Recognition of an Actinoplanes anti-sigma factor antagonist by a minibinder

A phenylalanine on a loop was the lone aromatic residue of the site, set among acidic, polar and aliphatic neighbours. It belonged to the target, an anti-sigma factor antagonist from Actinoplanes, which faced a 65-residue minibinder of three helices. Every structure and effect on binding described here came from computation, not experiment.

Target sequence: MADSYQIGQERADDRTATVLRPSGDLDINARDDLSLAIVEALREHPSVTVDLADVTFIDSEALGALIDGYNEAVARGARYRVVNAKGGVARVLTVSGVQGLFDAADGSSGS

Starting binder: SEAMRVYRARLRRSPLMKRIYADPTDETADEVTAELEAIEAGTSNGFLKTLVRIDLMIIEILRPQ

Backbone model:
Amino acid sequence: MADSYQIGQERADDRTATVLRPSGDLDINARDDLSLAIVEALREHPSVTVDLADVTFIDSEALGALIDGYNEAVARGARYRVVNAKGGVARVLTVSGVQGLFDAADGSSGS
Amino acid sequence: SEAMRVYRARLRRSPLMKRIYADPTDETADEVTAELEAIEAGTSNGFLKTLVRIDLMIIEILRPQ
Repeated sequence: MADSYQIGQERADDRTATVLRPSGDLDINARDDLSLAIVEALREHPSVTVDLADVTFIDSEALGALIDGYNEAVARGARYRVVNAKGGVARVLTVSGVQGLFDAADGSSGS
Repeated sequence: SEAMRVYRARLRRSPLMKRIYADPTDETADEVTAELEAIEAGTSNGFLKTLVRIDLMIIEILRPQ
């Protein structure tokens, strides 16, 4: 009955950016909602940040949703950041090479 | 594609990756790995192969240290 995930959204102070805060388990059940939330945010804002601080689990389907966001951001010329992954989720993003992809697209990663 | 539909239907009915969270043992990791490797070997769909390879990497992170 209750979902194992949620997707919050808030605007940054300057109103040209927004932050999506998914939480919980991100798998096939969350994929479509996550992908839609990211794409809709990119449609409305020139800068979108996906904050993974509260994400406890991620699989390849959820990673696909994040990558779809990257592709949409590139197509639109929008800024796209994926930040604050913790523990195993951070290791997954790093080992898969996906965090490196996001960091390159952000344009602010010097290291 | 048909391969992606079959794969996703399988995951929705019985999420392979949640088995490791529920029982994080080398035995469970080996069982899920074997199933994922069979899926990868049985398809020429490059996107499905990529999803499977990412899940295989995730299993190595989740299995006991």

The binder met the target through helices 1 and 3. Each variant was made from the working design, the best so far, and compared with it.

1. D55S shortened a helix 3 aspartate that hydrogen-bonded to target S60, including its backbone, while lying near the like-charged target D59. The replacement appeared highly detrimental to predicted binding. The variant could not be placed reliably on the target. Serine removed a possible repulsion, but probably lacked the reach and charge to sustain the hydrogen bonds.

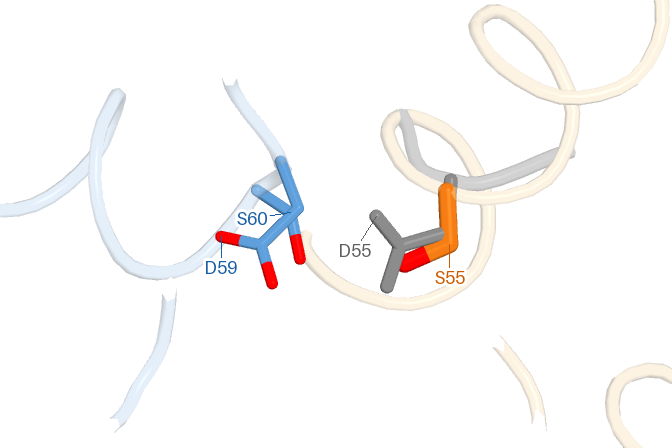
D55S is overlaid on the earlier pose beside target D59 and S60, with the old side chain gray, the new one orange and target residues blue. Here and below, any dashes link polar atoms that lie close in one sampled model; only those that persist from model to model count as bonds in the text.

2. K18H+D55H replaced a helix 1 lysine that grazed target S4, D25 and D27, together with the aspartate bonded to target S60. With these replacements, the binder was expected to bind far less tightly. No dependable arrangement emerged. Losing the aspartate may have sufficed, leaving the effect of K18H unknown.

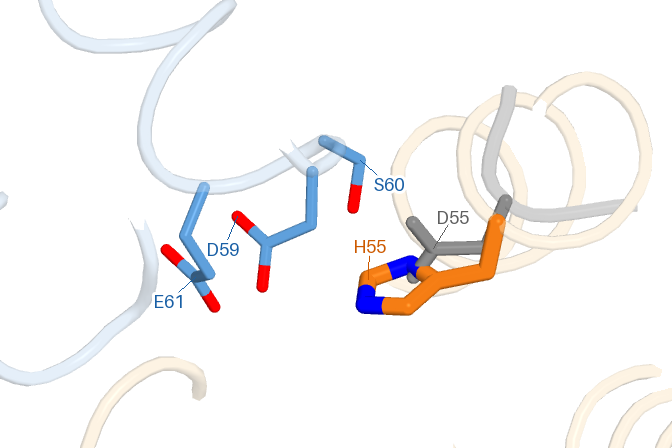
D55H is overlaid on the earlier pose beside target D59, S60 and E61.

3. K18N+D55R removed the same lysine near target D25 and D27 and reversed the charge facing target S60. Predicted binding dropped steeply, and the binder's position became uncertain. Arginine might in principle have paired with target D59, but it could not accept hydrogen bonds as aspartate had.

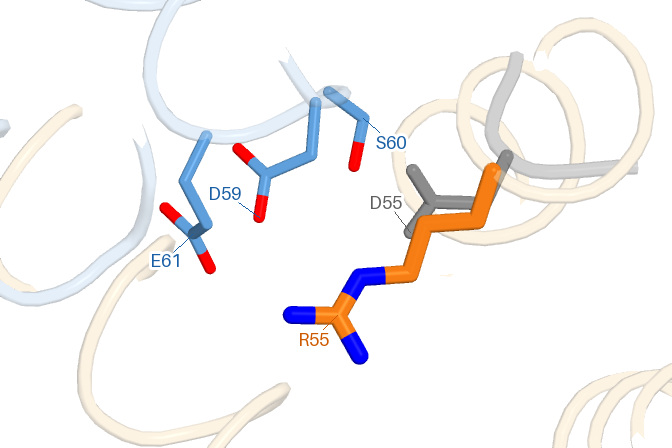
D55R is superimposed on the earlier pose with target D59, S60 and E61.

4. R8D+D55H altered the partner of target S60 and a helix 1 arginine that lay against target I28 and formed a salt bridge with target E61, near target R31. Put simply, the pair made the modelled binder stick much less tightly. It found no settled position. Two polar attachments were presumably lost at once, though their shares could not be separated.

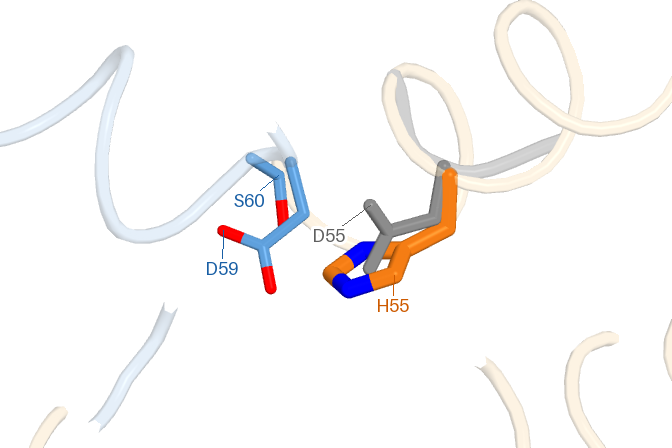
D55H is superimposed on the earlier pose with target D59 and S60.

5. M17E+K18V changed neighbours on helix 1: a methionine resting on target F57 and D59, and the lysine skimming target D25 and D27. In the model, this left the binder far worse at binding. Its contacts could not be assigned. Adding an acid and removing a base plausibly suited neither the target's aromatic ring nor the aspartates around it.

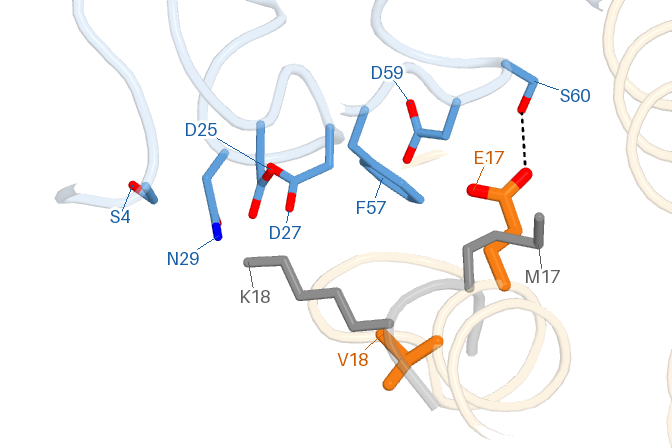
M17E+K18V is shown with target S4, D25, D27, N29, F57, D59 and S60.

6. D55R, this time alone, replaced the aspartate bonded to target S60. It appeared severely detrimental to computed binding, and no trustworthy complex resulted. The arginine was therefore harmful without K18N, suggesting that the short hydrogen-bond acceptor was worth more than a charge complementary to target D59.

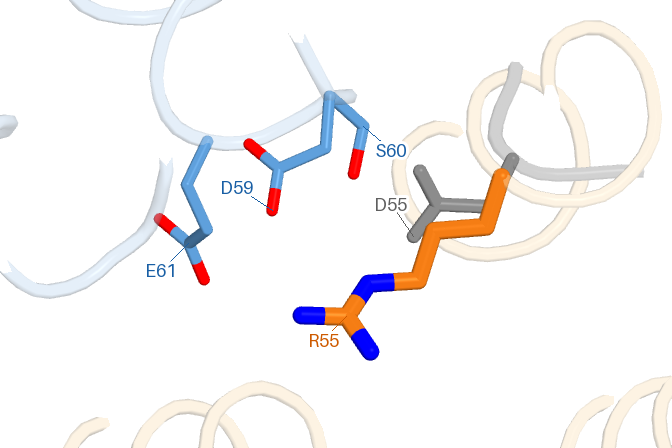
D55R is laid onto the earlier pose near target D59, S60 and E61.

7. Y21W+V32I enlarged a helix 1 tyrosine that touched target F57 and a helix 2 valine without lasting target contact. With both, the binder was expected to bind far more tightly, and the variant became the working design. W21 kept target F57, reached target I58, G88 and V89, and hydrogen-bonded to the backbone of that isoleucine. Binder R10 also took over from R8 at target I28 and E61. Because I32 stayed out of the interface, the broad indole with its NH donor was the likelier cause, although neither replacement was tried alone.

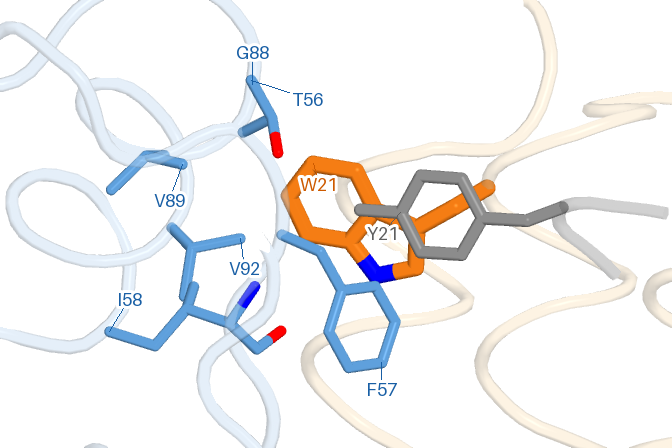
Y21W is shown with target T56, F57, I58, G88, V89 and V92.

8. R10N replaced the helix 1 arginine that now leaned on target I28 and paired with target E61, close to target R31. Predicted binding fell sharply. N10 still touched both I28 and E61 of the target and hydrogen-bonded to the latter, while binder W21 gained target V92. A neutral hydrogen bond was apparently a poor substitute for the salt bridge.

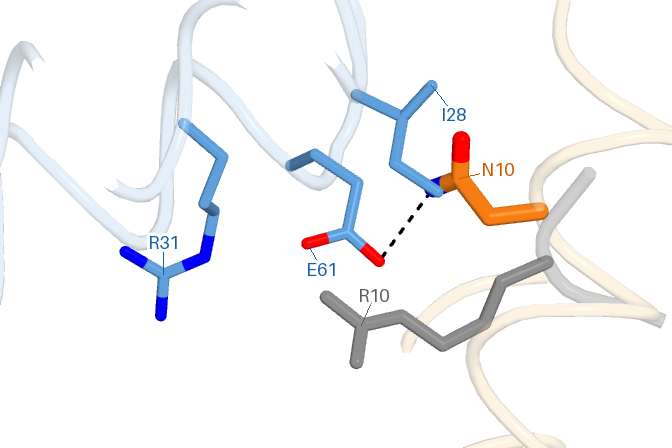
R10N is shown with target I28, R31 and E61.

9. S14N+D55H changed a helix 1 serine in faint contact with target D27 and I28, along with the aspartate at target S60. In short, the binder was predicted to stick far less tightly. No clear binding mode remained, so even W21 did not seem to compensate for a pair that removed D55.

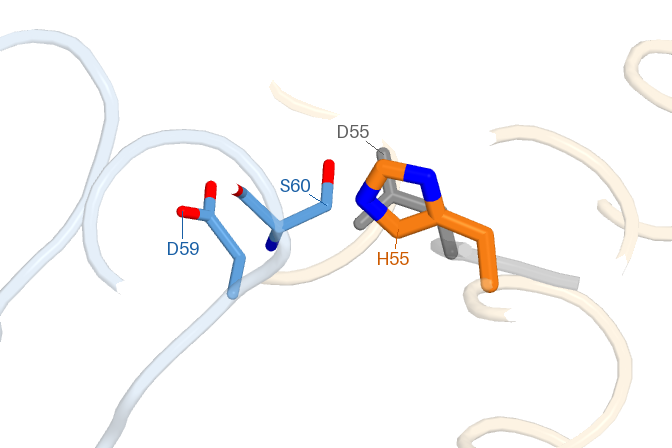
D55H is shown beside target D59 and S60.

10. P64G replaced a proline at the end of helix 3 that had no regular contact with the target. In the model, it left the binder better at binding, and it was carried forward. G64 made no lasting contact either, but binder Y7 met target I28 and binder F47 met target R31. A more flexible helix end may have let the binder settle differently; local contacts did not explain the gain.

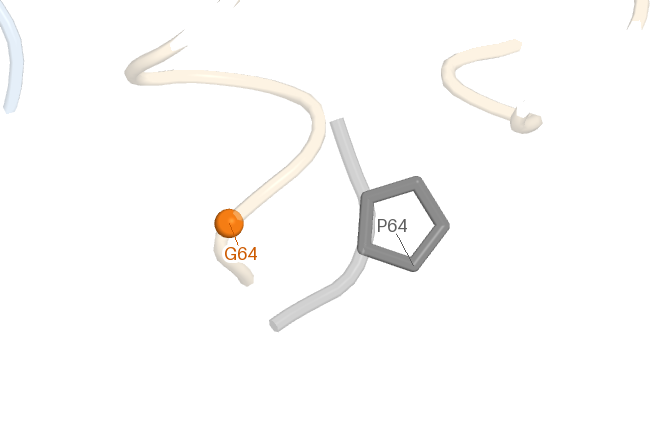
P64G is shown with the old binder laid onto the new pose and no target residue close enough to draw.

11. L11W put a bulky ring in place of a helix 1 leucine lying against target I28. It appeared strongly detrimental to predicted binding. W11 held no steady contact and the binder shifted: its Y7 and R10 left target I28, its R12 arrived there, and its R8 paired with target E61. The indole was probably too large for the leucine's space.

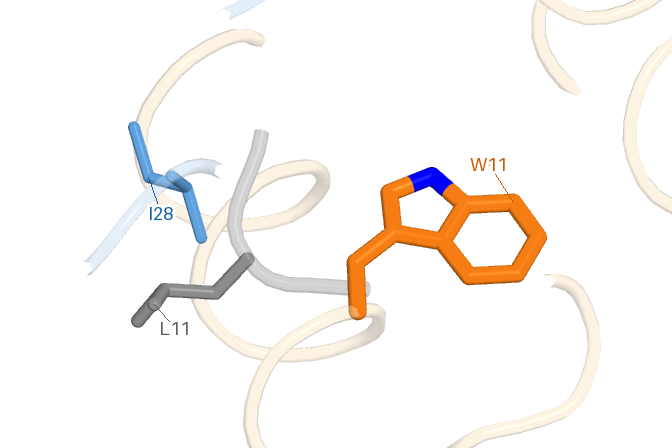
L11W is shown with target I28.

12. R10I+M57R exchanged the arginine paired with target E61 and a helix 3 methionine touching target S96. The binder was then expected to bind much less tightly. I10 retained only target I28, and R57 merely brushed target V95. Binder R13 gained a salt bridge to target D59, but binder Y7 and F47 lost their contacts. As with R10N, the missing charge at position 10 was a likely cause, though M57R may have contributed.

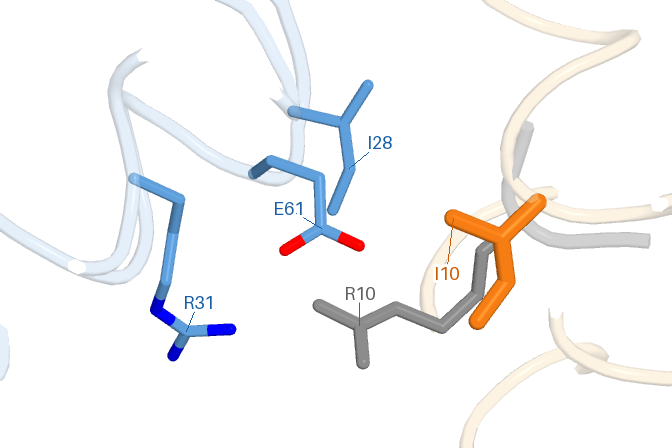
R10I is shown with target I28, R31 and E61.

13. D55N turned the aspartate bonded to target S60 into its neutral amide. Computed binding dropped heavily, and the complex was no longer well defined. Since asparagine is nearly the same size, the carboxylate itself seemed necessary, probably as a charged acceptor for the target's backbone NH and serine hydroxyl.

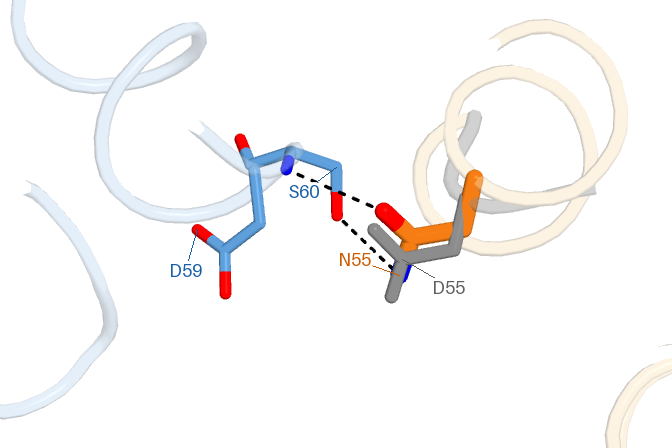
D55N is shown beside target D59 and S60.

14. M17L+F47Y+D55Y+I58M altered the methionine on target F57 and D59 and three helix 3 residues, which respectively met target R31, target S60, and target D59, L63 and V92. Put simply, the set made the modelled binder stick far more weakly. No reliable placement was found. D55Y was the chief suspect, given earlier variants, and the milder replacements could not be judged.

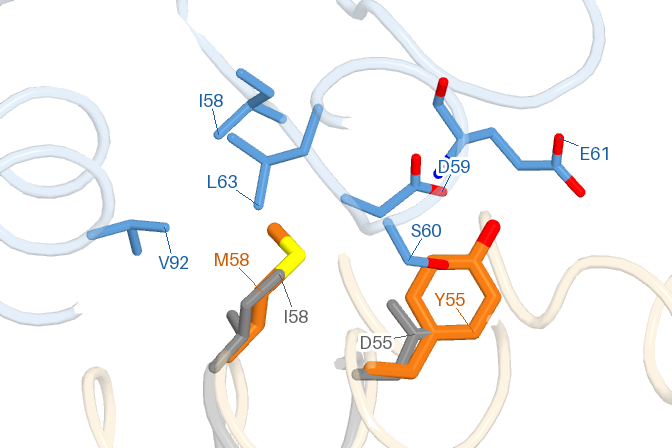
D55Y+I58M is overlaid on the earlier pose with target I58, D59, S60, E61, L63 and V92.

15. L11M+F47L+L51I+I54V reshaped four hydrophobic residues. The first touched target I28, the second target R31, and the last two target S60, with L51 also reaching target E61. In the model, the binder emerged much worse at binding. M11 only grazed its partner and L47 lost contact; I51 kept just a backbone hydrogen bond to target S60, which V54 still touched. Binder R8 displaced Y7 and R10 at target I28. Several small losses of fit probably added up.

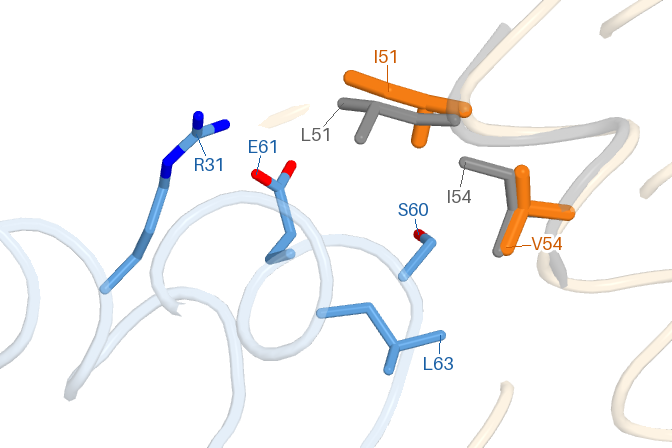
L51I+I54V is shown with target R31, S60, E61 and L63.

16. L11G+R13L+D55R+Q65S replaced the leucine on target I28, a helix 1 arginine bonded to target S60 and E61, the aspartate at target S60, and the terminal glutamine near target R91. The combination appeared very detrimental to predicted binding and gave no credible docked structure. D55R had been damaging alone, and glycine may also have destabilized helix 1.

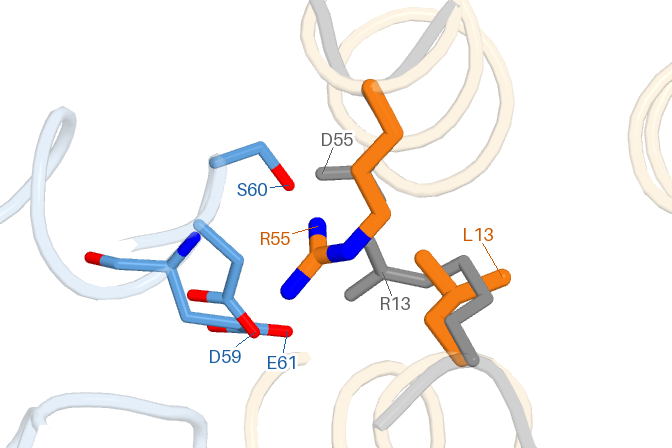
R13L+D55R is overlaid on the earlier pose with target D59, S60 and E61.

17. Y7H+R12K+S14L+K49R changed the helix 1 tyrosine on target I28, two basic residues without steady target contact, and the serine skimming target D27, I28 and D59. The binder was expected to bind more tightly, and all four entered the working design. L14 settled against target D27 and F57, whereas H7, K12 and R49 made no lasting contact. Binder R13 added packing against target E61, and binder Q65 hydrogen-bonded to target R91. Leucine filling space beside the aromatic ring was the likeliest explanation, though it was not isolated.

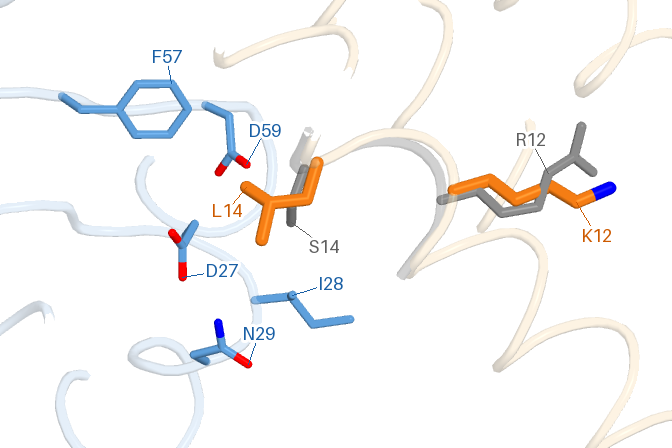
R12K+S14L is shown with target D27, I28, N29, F57 and D59.

18. L11V+L14F+I61V+L62D altered the leucines on target I28 and on target D27 and F57, a helix 3 isoleucine spanning target R91, V92, V95 and S96, and its neighbour, which brushed target R91 and V92. Predicted binding fell a long way, leaving the geometry unresolved. Shortened side chains, crowding at position 14 or the new charge could each have been responsible.

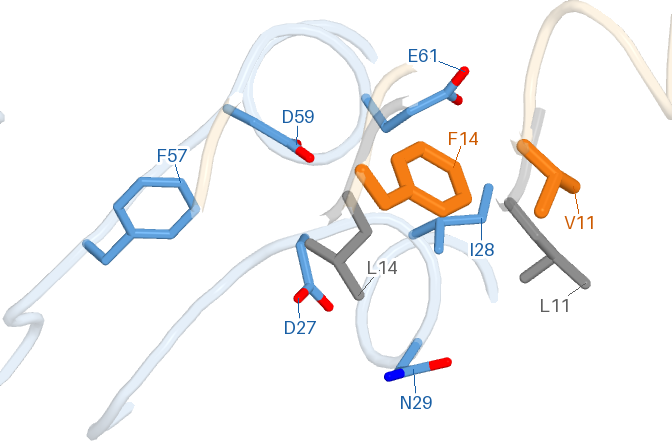
L11V+L14F is shown with target D27, I28, N29, F57, D59 and E61.

19. L14N+L51D made two leucines polar, one against target D27 and F57, the other against target S60 and E61. The binder was predicted to stick about as before, and the working design was retained. N14 hydrogen-bonded to target D27 and touched target I28; D51 stayed on target S60 but lost the backbone hydrogen bond and sat near the like-charged target E61. Binder K18 gained packing on target D27, while binder R10, R13 and F47 each lost some. The gains and losses may have cancelled.

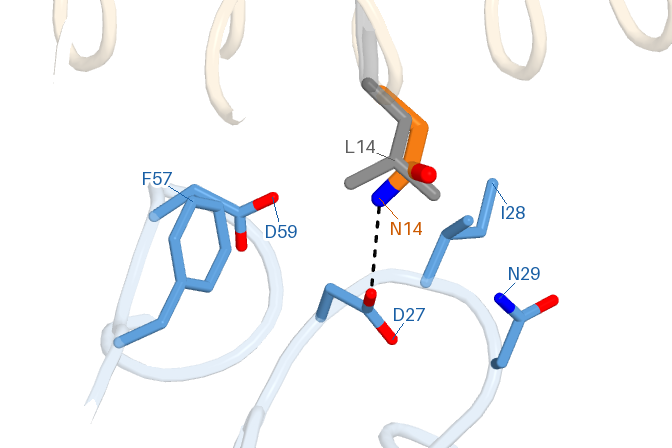
L14N is shown with target D27, I28, N29, F57 and D59.

The best design overall was variant 17, carrying Y7H+R12K+S14L+Y21W+V32I+K49R+P64G. It was predicted to bind far better than the starting binder, with a confidently modelled interface.

Final binder: SEAMRVHRARLKRLPLMKRIWADPTDETADEITAELEAIEAGTSNGFLRTLVRIDLMIIEILRGQ

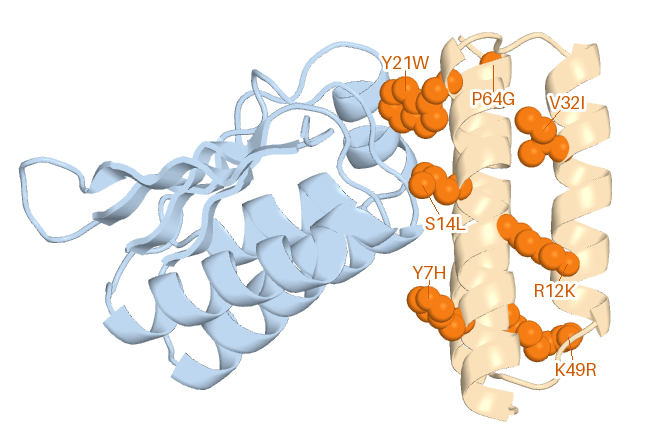
The final complex is shown with the target pale blue, the binder pale orange and side chains that differ from the start as orange spheres.

The predictions most consistently favored aspartate at binder position 55, hydrogen-bonded to target S60; every variant lacking it fared far worse, even with asparagine. Around target F57 they favored a hydrophobic cluster of binder L14, M17 and W21, with the tryptophan also bonding to the target backbone. Basic binder residues met the target's acids: R10 and R13 paired with target E61, and K18 with target D25 and D27. Aliphatic side chains completed the fit, with binder L11 on target I28, binder I54 on target S60, and binder M57, I58 and I61 along the target helix bearing V92 and S96.

The predictions disfavored removing the charge of binder R10, putting tryptophan at position 11, making positions 17 and 18 more acidic as a pair, and reshaping several packing residues at once. Binder positions 14 and 51 seemed more forgiving, accepting polar side chains when changed together.